Researcher: The target is the chemotaxis protein CheW from Xanthomonas perforans: LDVMPGDADVAAQYLTFQLDGETFATSILGIREIIQYRAPTPVPSMPDCVRGVINLRGAVVPVVDLQSRLGRADSTIGKRSCIVIVASEQAQGTQVIGVLVDAVNAVIEQAEQDIEAA

The starting design is a 63-residue minibinder: PNTVFLSVKDIYDILRPEVTFFASKYKKKKKELEDLVANKSKGGIRFRIGPGGKIEPADDRNQ

Backbone model:
Amino acid sequence: LDVMPGDADVAAQYLTFQLDGETFATSILGIREIIQYRAPTPVPSMPDCVRGVINLRGAVVPVVDLQSRLGRADSTIGKRSCIVIVASEQAQGTQVIGVLVDAVNAVIEQAEQDIEAA
Amino acid sequence: PNTVFLSVKDIYDILRPEVTFFASKYKKKKKELEDLVANKSKGGIRFRIGPGGKIEPADDRNQ
Repeated sequence: LDVMPGDADVAAQYLTFQLDGETFATSILGIREIIQYRAPTPVPSMPDCVRGVINLRGAVVPVVDLQSRLGRADSTIGKRSCIVIVASEQAQGTQVIGVLVDAVNAVIEQAEQDIEAA
Repeated sequence: PNTVFLSVKDIYDILRPEVTFFASKYKKKKKELEDLVANKSKGGIRFRIGPGGKIEPADDRNQ
């Protein structure tokens, strides 16, 4: 978090998380919540990367394996596995899904910057 | 190490076929899917992104 941003002081906040040994970051603006992994209930005839569904306060939310969808091996569940609940406004309305991740690390601040120093 | 940045839009674009397929199945089989999870655990540890972006356990009492 001691990154030296350029002249623009635009702090955006990102959740950092792990997939298959790599660090990913996404804006917190679309994240509703993060829960500790619990095995989703399998649903017949779903694509492989849809691990199943969970009950999120009465709503049925699919849990999807982003790592698998990126063309990698299926995610391996460990003690740090989490489900990141994200929402996105789509043409048909707000969609809520659970994204399976290997671990959630931290929220960082990152300025959008051109690092072209003089 | 390098960090890969993905917007929420990027994540949805990657997952769009699965999200679309699920939405269609849920529309057709809403009660069936709701019944499937009705007795599943609602407990467990939740985390929230609090003020300033901190990750902290969520209080699930009355929440």

What is the site like?

Modeller: The binder's first and second strands pair with target strands around A25 and I34. Its first helix covers a largely nonpolar surface that includes target M46, P62, L66 and I97, while its second helix and the following loop lie near target T41 and N55. The structures, and the binding outcomes drawn from them, are computed rather than measured.

Researcher: With E18D, how does binding compare with the starting design?

Modeller: It is predicted to be comparable. The shorter acid in the first helix loses target P47 but keeps C49, V50 and the salt bridge to R69.

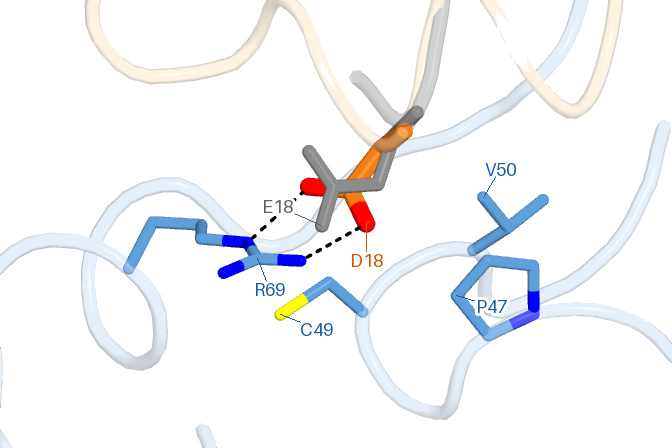
E18D beside target P47, C49, V50 and R69, with the old side chain gray, the new one orange and target residues blue. Each close-up shows one of several predicted models, with close polar atoms joined by dashes; the text goes by what most predictions agree on, which may be fewer bonds.

Researcher: How does R46Y change affinity?

Modeller: Predicted affinity barely moves. In the second strand, arginine forms a salt bridge with target E33 but sits near the positive R57. Tyrosine rests against E33 and I35, removing an attraction and a repulsion that may cancel.

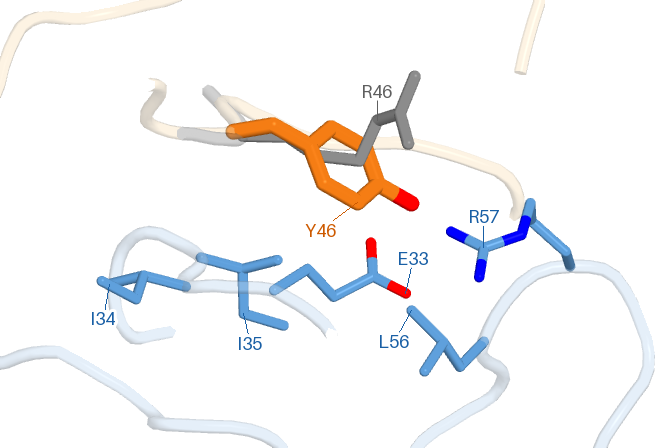
R46Y with target E33, I35 and R57.

Researcher: Does E18V affect how thermodynamically favourable binding is?

Modeller: Not appreciably, in the prediction. Valine gives up the glutamate's contacts, including the bridge to target R69, and touches V64 instead. That bridge appears dispensable.

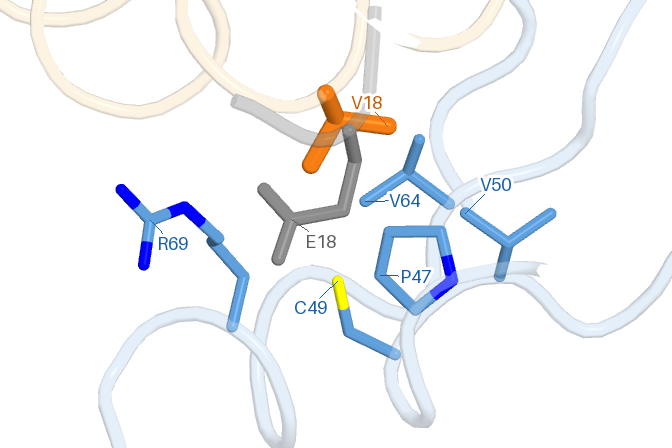
E18V with target V50, V64 and R69.

Researcher: How does the G53L mutant compare?

Modeller: It is expected to bind similarly. Glycine in the third strand only grazes target V107. Leucine lies against V107 and E109, but the added contact brings no evident benefit.

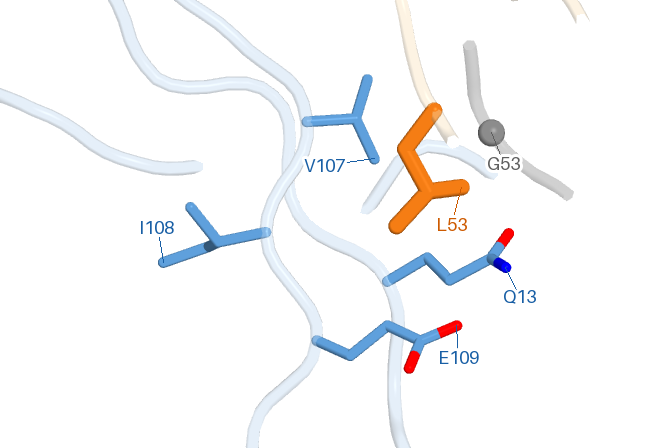
G53L with target V107 and E109.

Researcher: What does N2L do to affinity?

Modeller: The predictions leave it unchanged. Either side chain at this loop position merely brushes target T23.

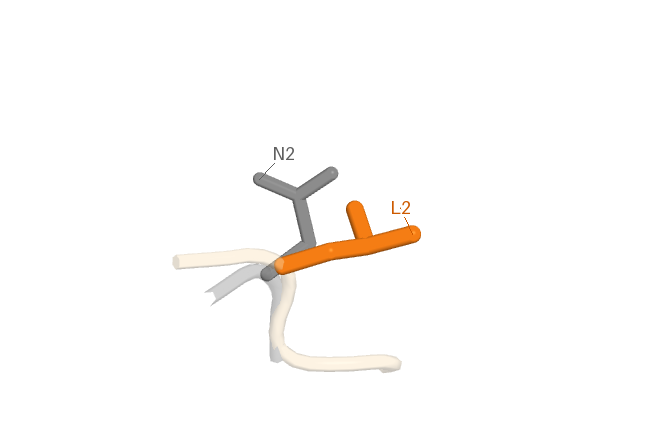
N2L, with no target residue close enough to draw.

Researcher: Is binding more or less favourable with V4I+F5H+I14G?

Modeller: Far less, as modelled. In the first strand, isoleucine preserves valine's contacts, while histidine keeps target Y14 and A25 but loses Q110. Glycine removes the first helix's packing against target L66, R69 and L70, leaving a backbone hydrogen bond to R69. Lost nonpolar burial and a floppier helix are plausible causes, though no mutation is isolated.

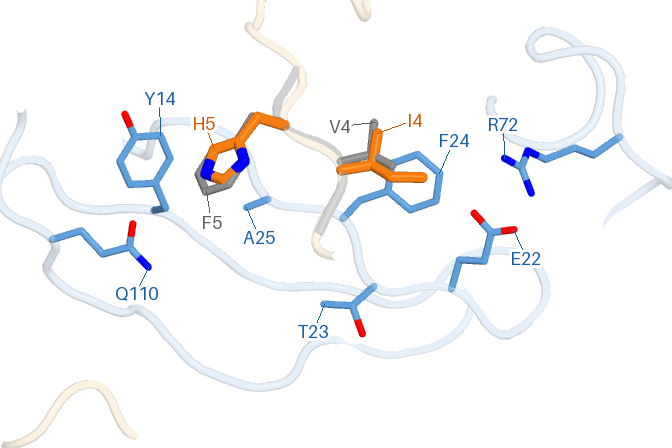
V4I and F5H with target Y14, F24, A25 and Q110.

Researcher: How does G44Y compare with the working design?

Modeller: It is predicted to bind better. The glycine, in the loop before the second strand, has no consistent target contact. Tyrosine reaches target I35, R38 and I54, and nearby contacts rearrange, with binder K40 now hydrogen bonding to target T41. The ring probably covers previously unused surface. This mutant becomes the working design.

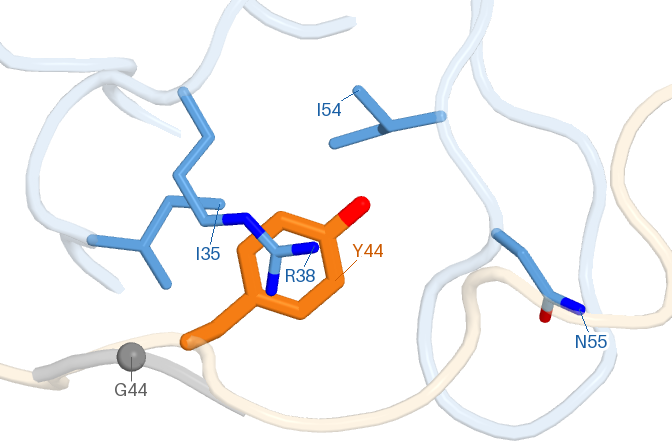
G44Y with target I35, R38, I54 and N55.

Researcher: How does V19I change affinity?

Modeller: Hardly at all, by prediction. Both branched side chains reach from the first helix to target Q95 and I97, so the working design keeps valine.

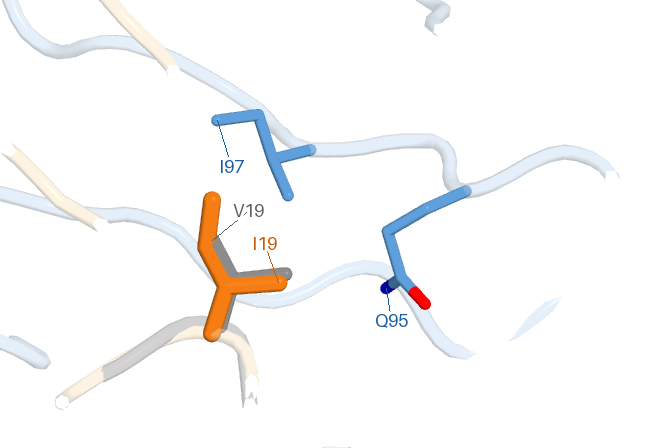
V19I with target Q95 and I97.

Researcher: How is the favourability of binding affected by L15W+A38M+I45L?

Modeller: It is computed to fall sharply. In the first helix, tryptophan keeps leucine's contacts with target V64, L66 and R69 and adds D65, I97 and V99. Binder position 38 still only skims target N55, and position 45 still pairs with Q36. The bulky ring may crowd the helix, since binder I14 loses target L70, but the three mutations cannot be separated.

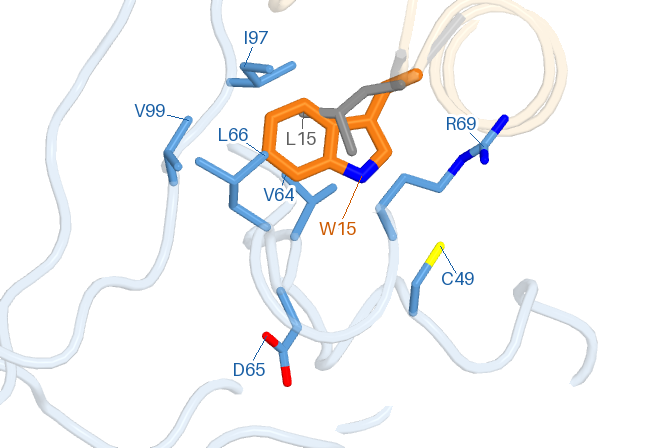
L15W with target V64, L66, R69, I97 and V99.

Researcher: How does Y12F+E18D+R46Y compare?

Modeller: Binding is predicted to improve. In the first helix, phenylalanine loses tyrosine's hydrogen bonds to the target backbone but still contacts V86, A87, S88, Q95 and I97. Binder D18 retains the bridge to target R69. Binder Y46 meets target E33 and I35 and replaces the repulsion with R57 by a hydrogen bond, while binder Y44 gains target L56 and a hydrogen bond to the N55 backbone.

Researcher: Which mutation is responsible?

Modeller: That is unresolved. E18D and R46Y each look neutral alone, but that is without Y44, and Y12F never appears alone. All three enter the working design.

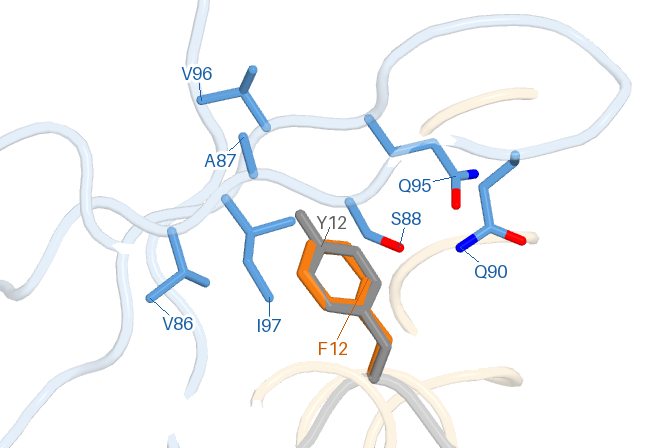
Y12F with target V86, A87, S88, Q95 and I97.

Researcher: What happens to affinity with S41V+I45A+I49M?

Modeller: Predicted affinity drops steeply. Binder loop position 41 shifts from target N55 to R38, and the hydrogen bonds from binder K40 to target T41 and from binder Y44 to target N55 disappear. In the second strand, alanine and methionine keep the contacts with target Q36 and V107. A disturbed loop or weaker strand packing could be responsible.

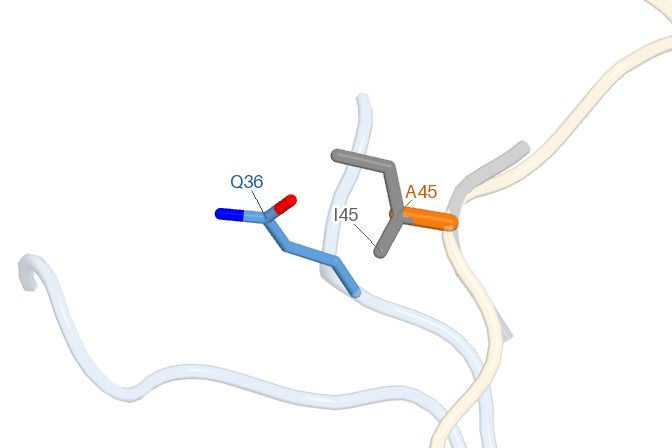
I45A with target Q36.

Researcher: Does P1Q alter how favourable binding is?

Modeller: It is modelled as unaffected. Neither residue at the binder's tip makes lasting contact with the target.

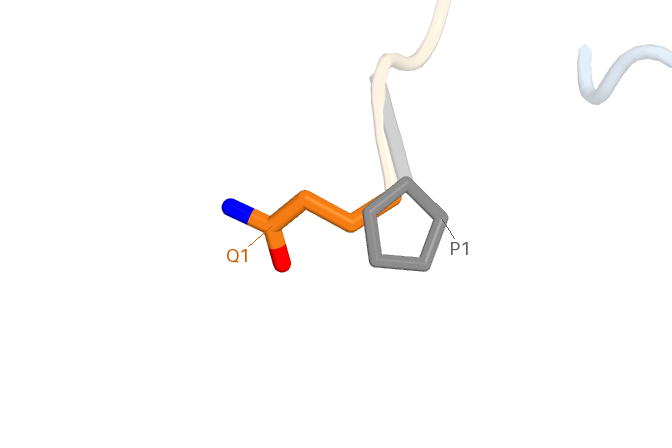
P1Q, with no target residue near enough to show.

Researcher: How does F22Y compare with the working design?

Modeller: It is expected to bind about equally. Either ring reaches from the first helix to target M46, V53 and P62, and the hydroxyl seems tolerated. Phenylalanine stays.

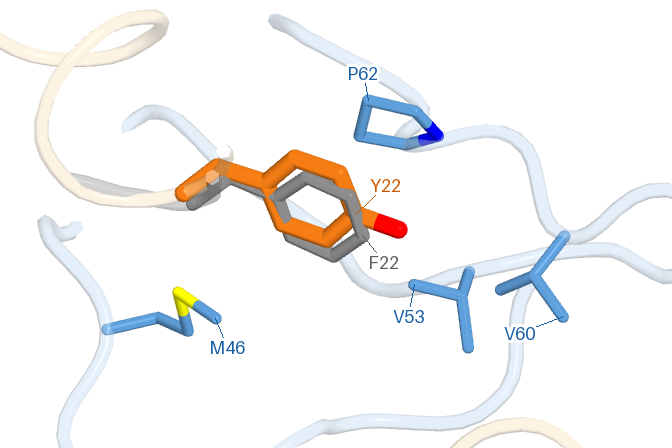
F22Y with target M46, V53 and P62.

Researcher: How does P17K change affinity?

Modeller: No real change is predicted. Replacing proline can steady a helix, but no benefit shows here, and neither residue engages the target.

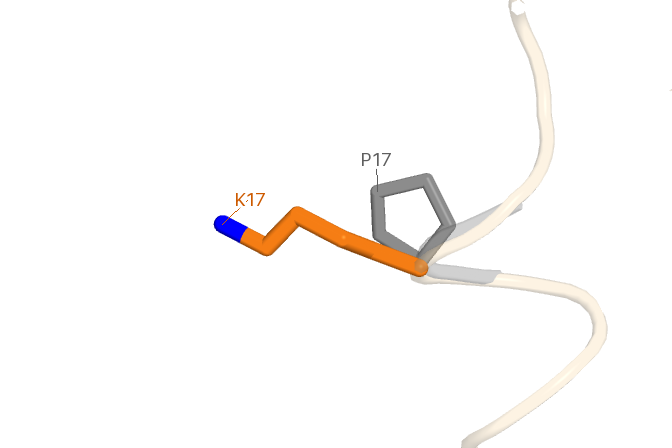
P17K, with no target residue within drawing range.

Researcher: And the favourability of binding with F22I?

Modeller: It goes down greatly in the prediction. Isoleucine keeps target M46 and P62 but trades V53 for V50. A short, branched side chain probably cannot fill the space that either ring occupies.

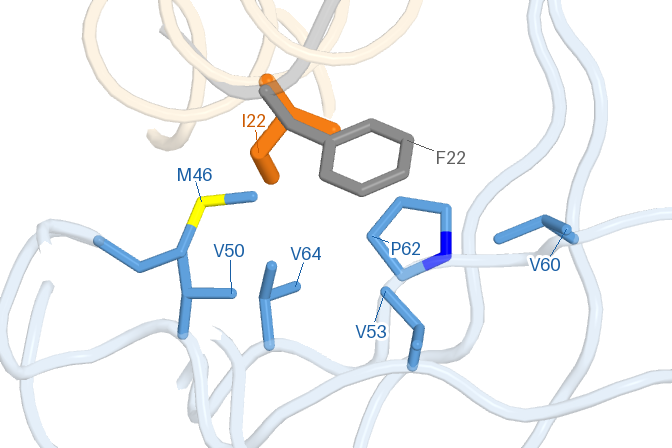
F22I with target M46, V50, V53 and P62.

Researcher: How does F12A+K25T+Y26V compare?

Modeller: It is predicted to bind much worse. All three shorten side chains on the first helix. Alanine only grazes the patch around target S88 and I97, threonine loses lysine's hydrogen bond to the target P44 backbone, and valine no longer reaches target V60. Any of these losses could contribute.

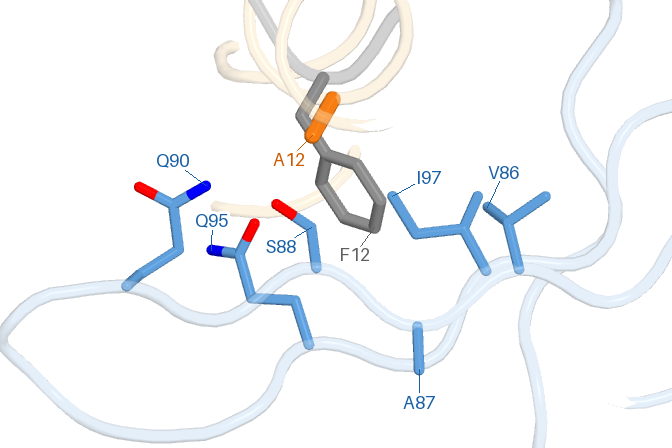
F12A with target V86, S88, Q95 and I97.

Researcher: What does F22M do to affinity?

Modeller: Predicted affinity is far lower. Methionine keeps target M46 and P62 but, like isoleucine, misses V53. Binder Y44 also loses its hydrogen bond to target N55. Hydrophobicity alone seems insufficient at position 22, where a broad, flat ring apparently fits best.

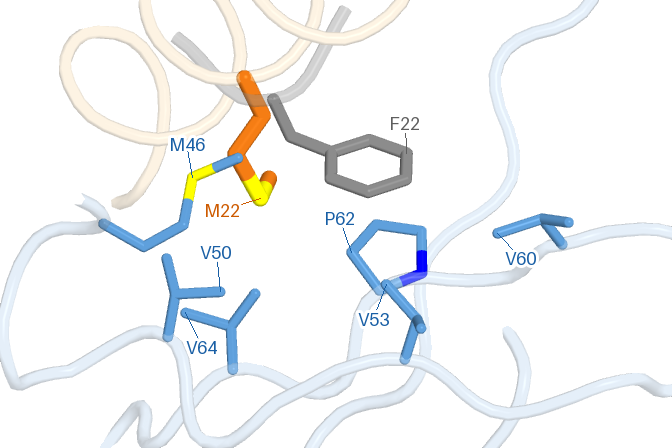
F22M with target M46, V53 and P62.

Researcher: How is the favourability of binding affected by L6A?

Modeller: It is computed to decline. The first strand keeps its backbone hydrogen bonds to target A25 and T26, but alanine cannot reach F24. Leucine's packing seems to add something that strand pairing alone does not supply.

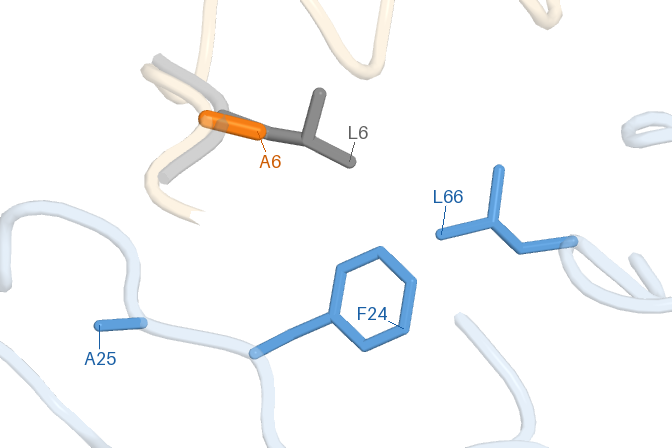
L6A with target F24, A25 and L66.

Researcher: Which design is best overall?

Modeller: The one carrying Y12F+E18D+G44Y+R46Y. It is predicted to bind far better than the start, with a confidently modelled interface. Its sequence is: PNTVFLSVKDIFDILRPDVTFFASKYKKKKKELEDLVANKSKGYIYFRIGPGGKIEPADDRNQ

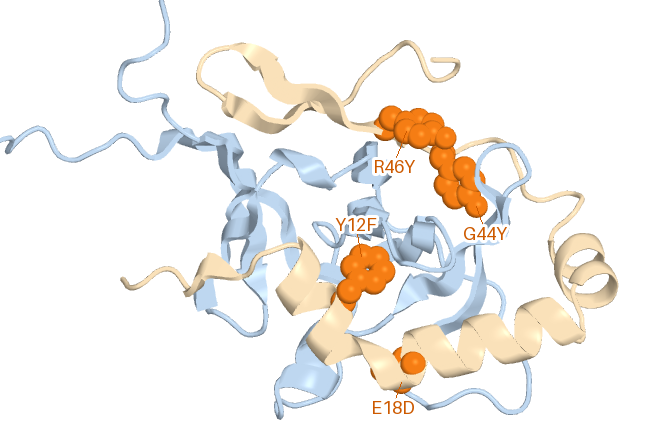
The final complex, with the target pale blue, the binder pale orange and side chains that differ from the start as orange spheres.

Researcher: So what does this target want from a binder?

Modeller: The predictions favor strand pairing on both sides of a well-packed helix. Binder V4 and L6 pair with target T23 and A25, and binder I45 and F47 with target Q36 and I34. The clearest side-chain preferences are an aromatic at binder position 22 against target M46, V53 and P62, tyrosine at 44 near target I35 and R38, and leucine over alanine at 6 against target F24.

Combined mutants suggest, less firmly, phenylalanine at binder position 12, tyrosine at 46 near target R57, and keeping I14 and L15 against target L66. Binder positions 1, 2, 17, 18, 19 and 53 tolerate the substitutions tried. The predictions argue against stripping side chains from the helix's contact face, replacing the ring at 22 with an aliphatic group, or assuming that a bulkier residue helps just because it touches more of the target.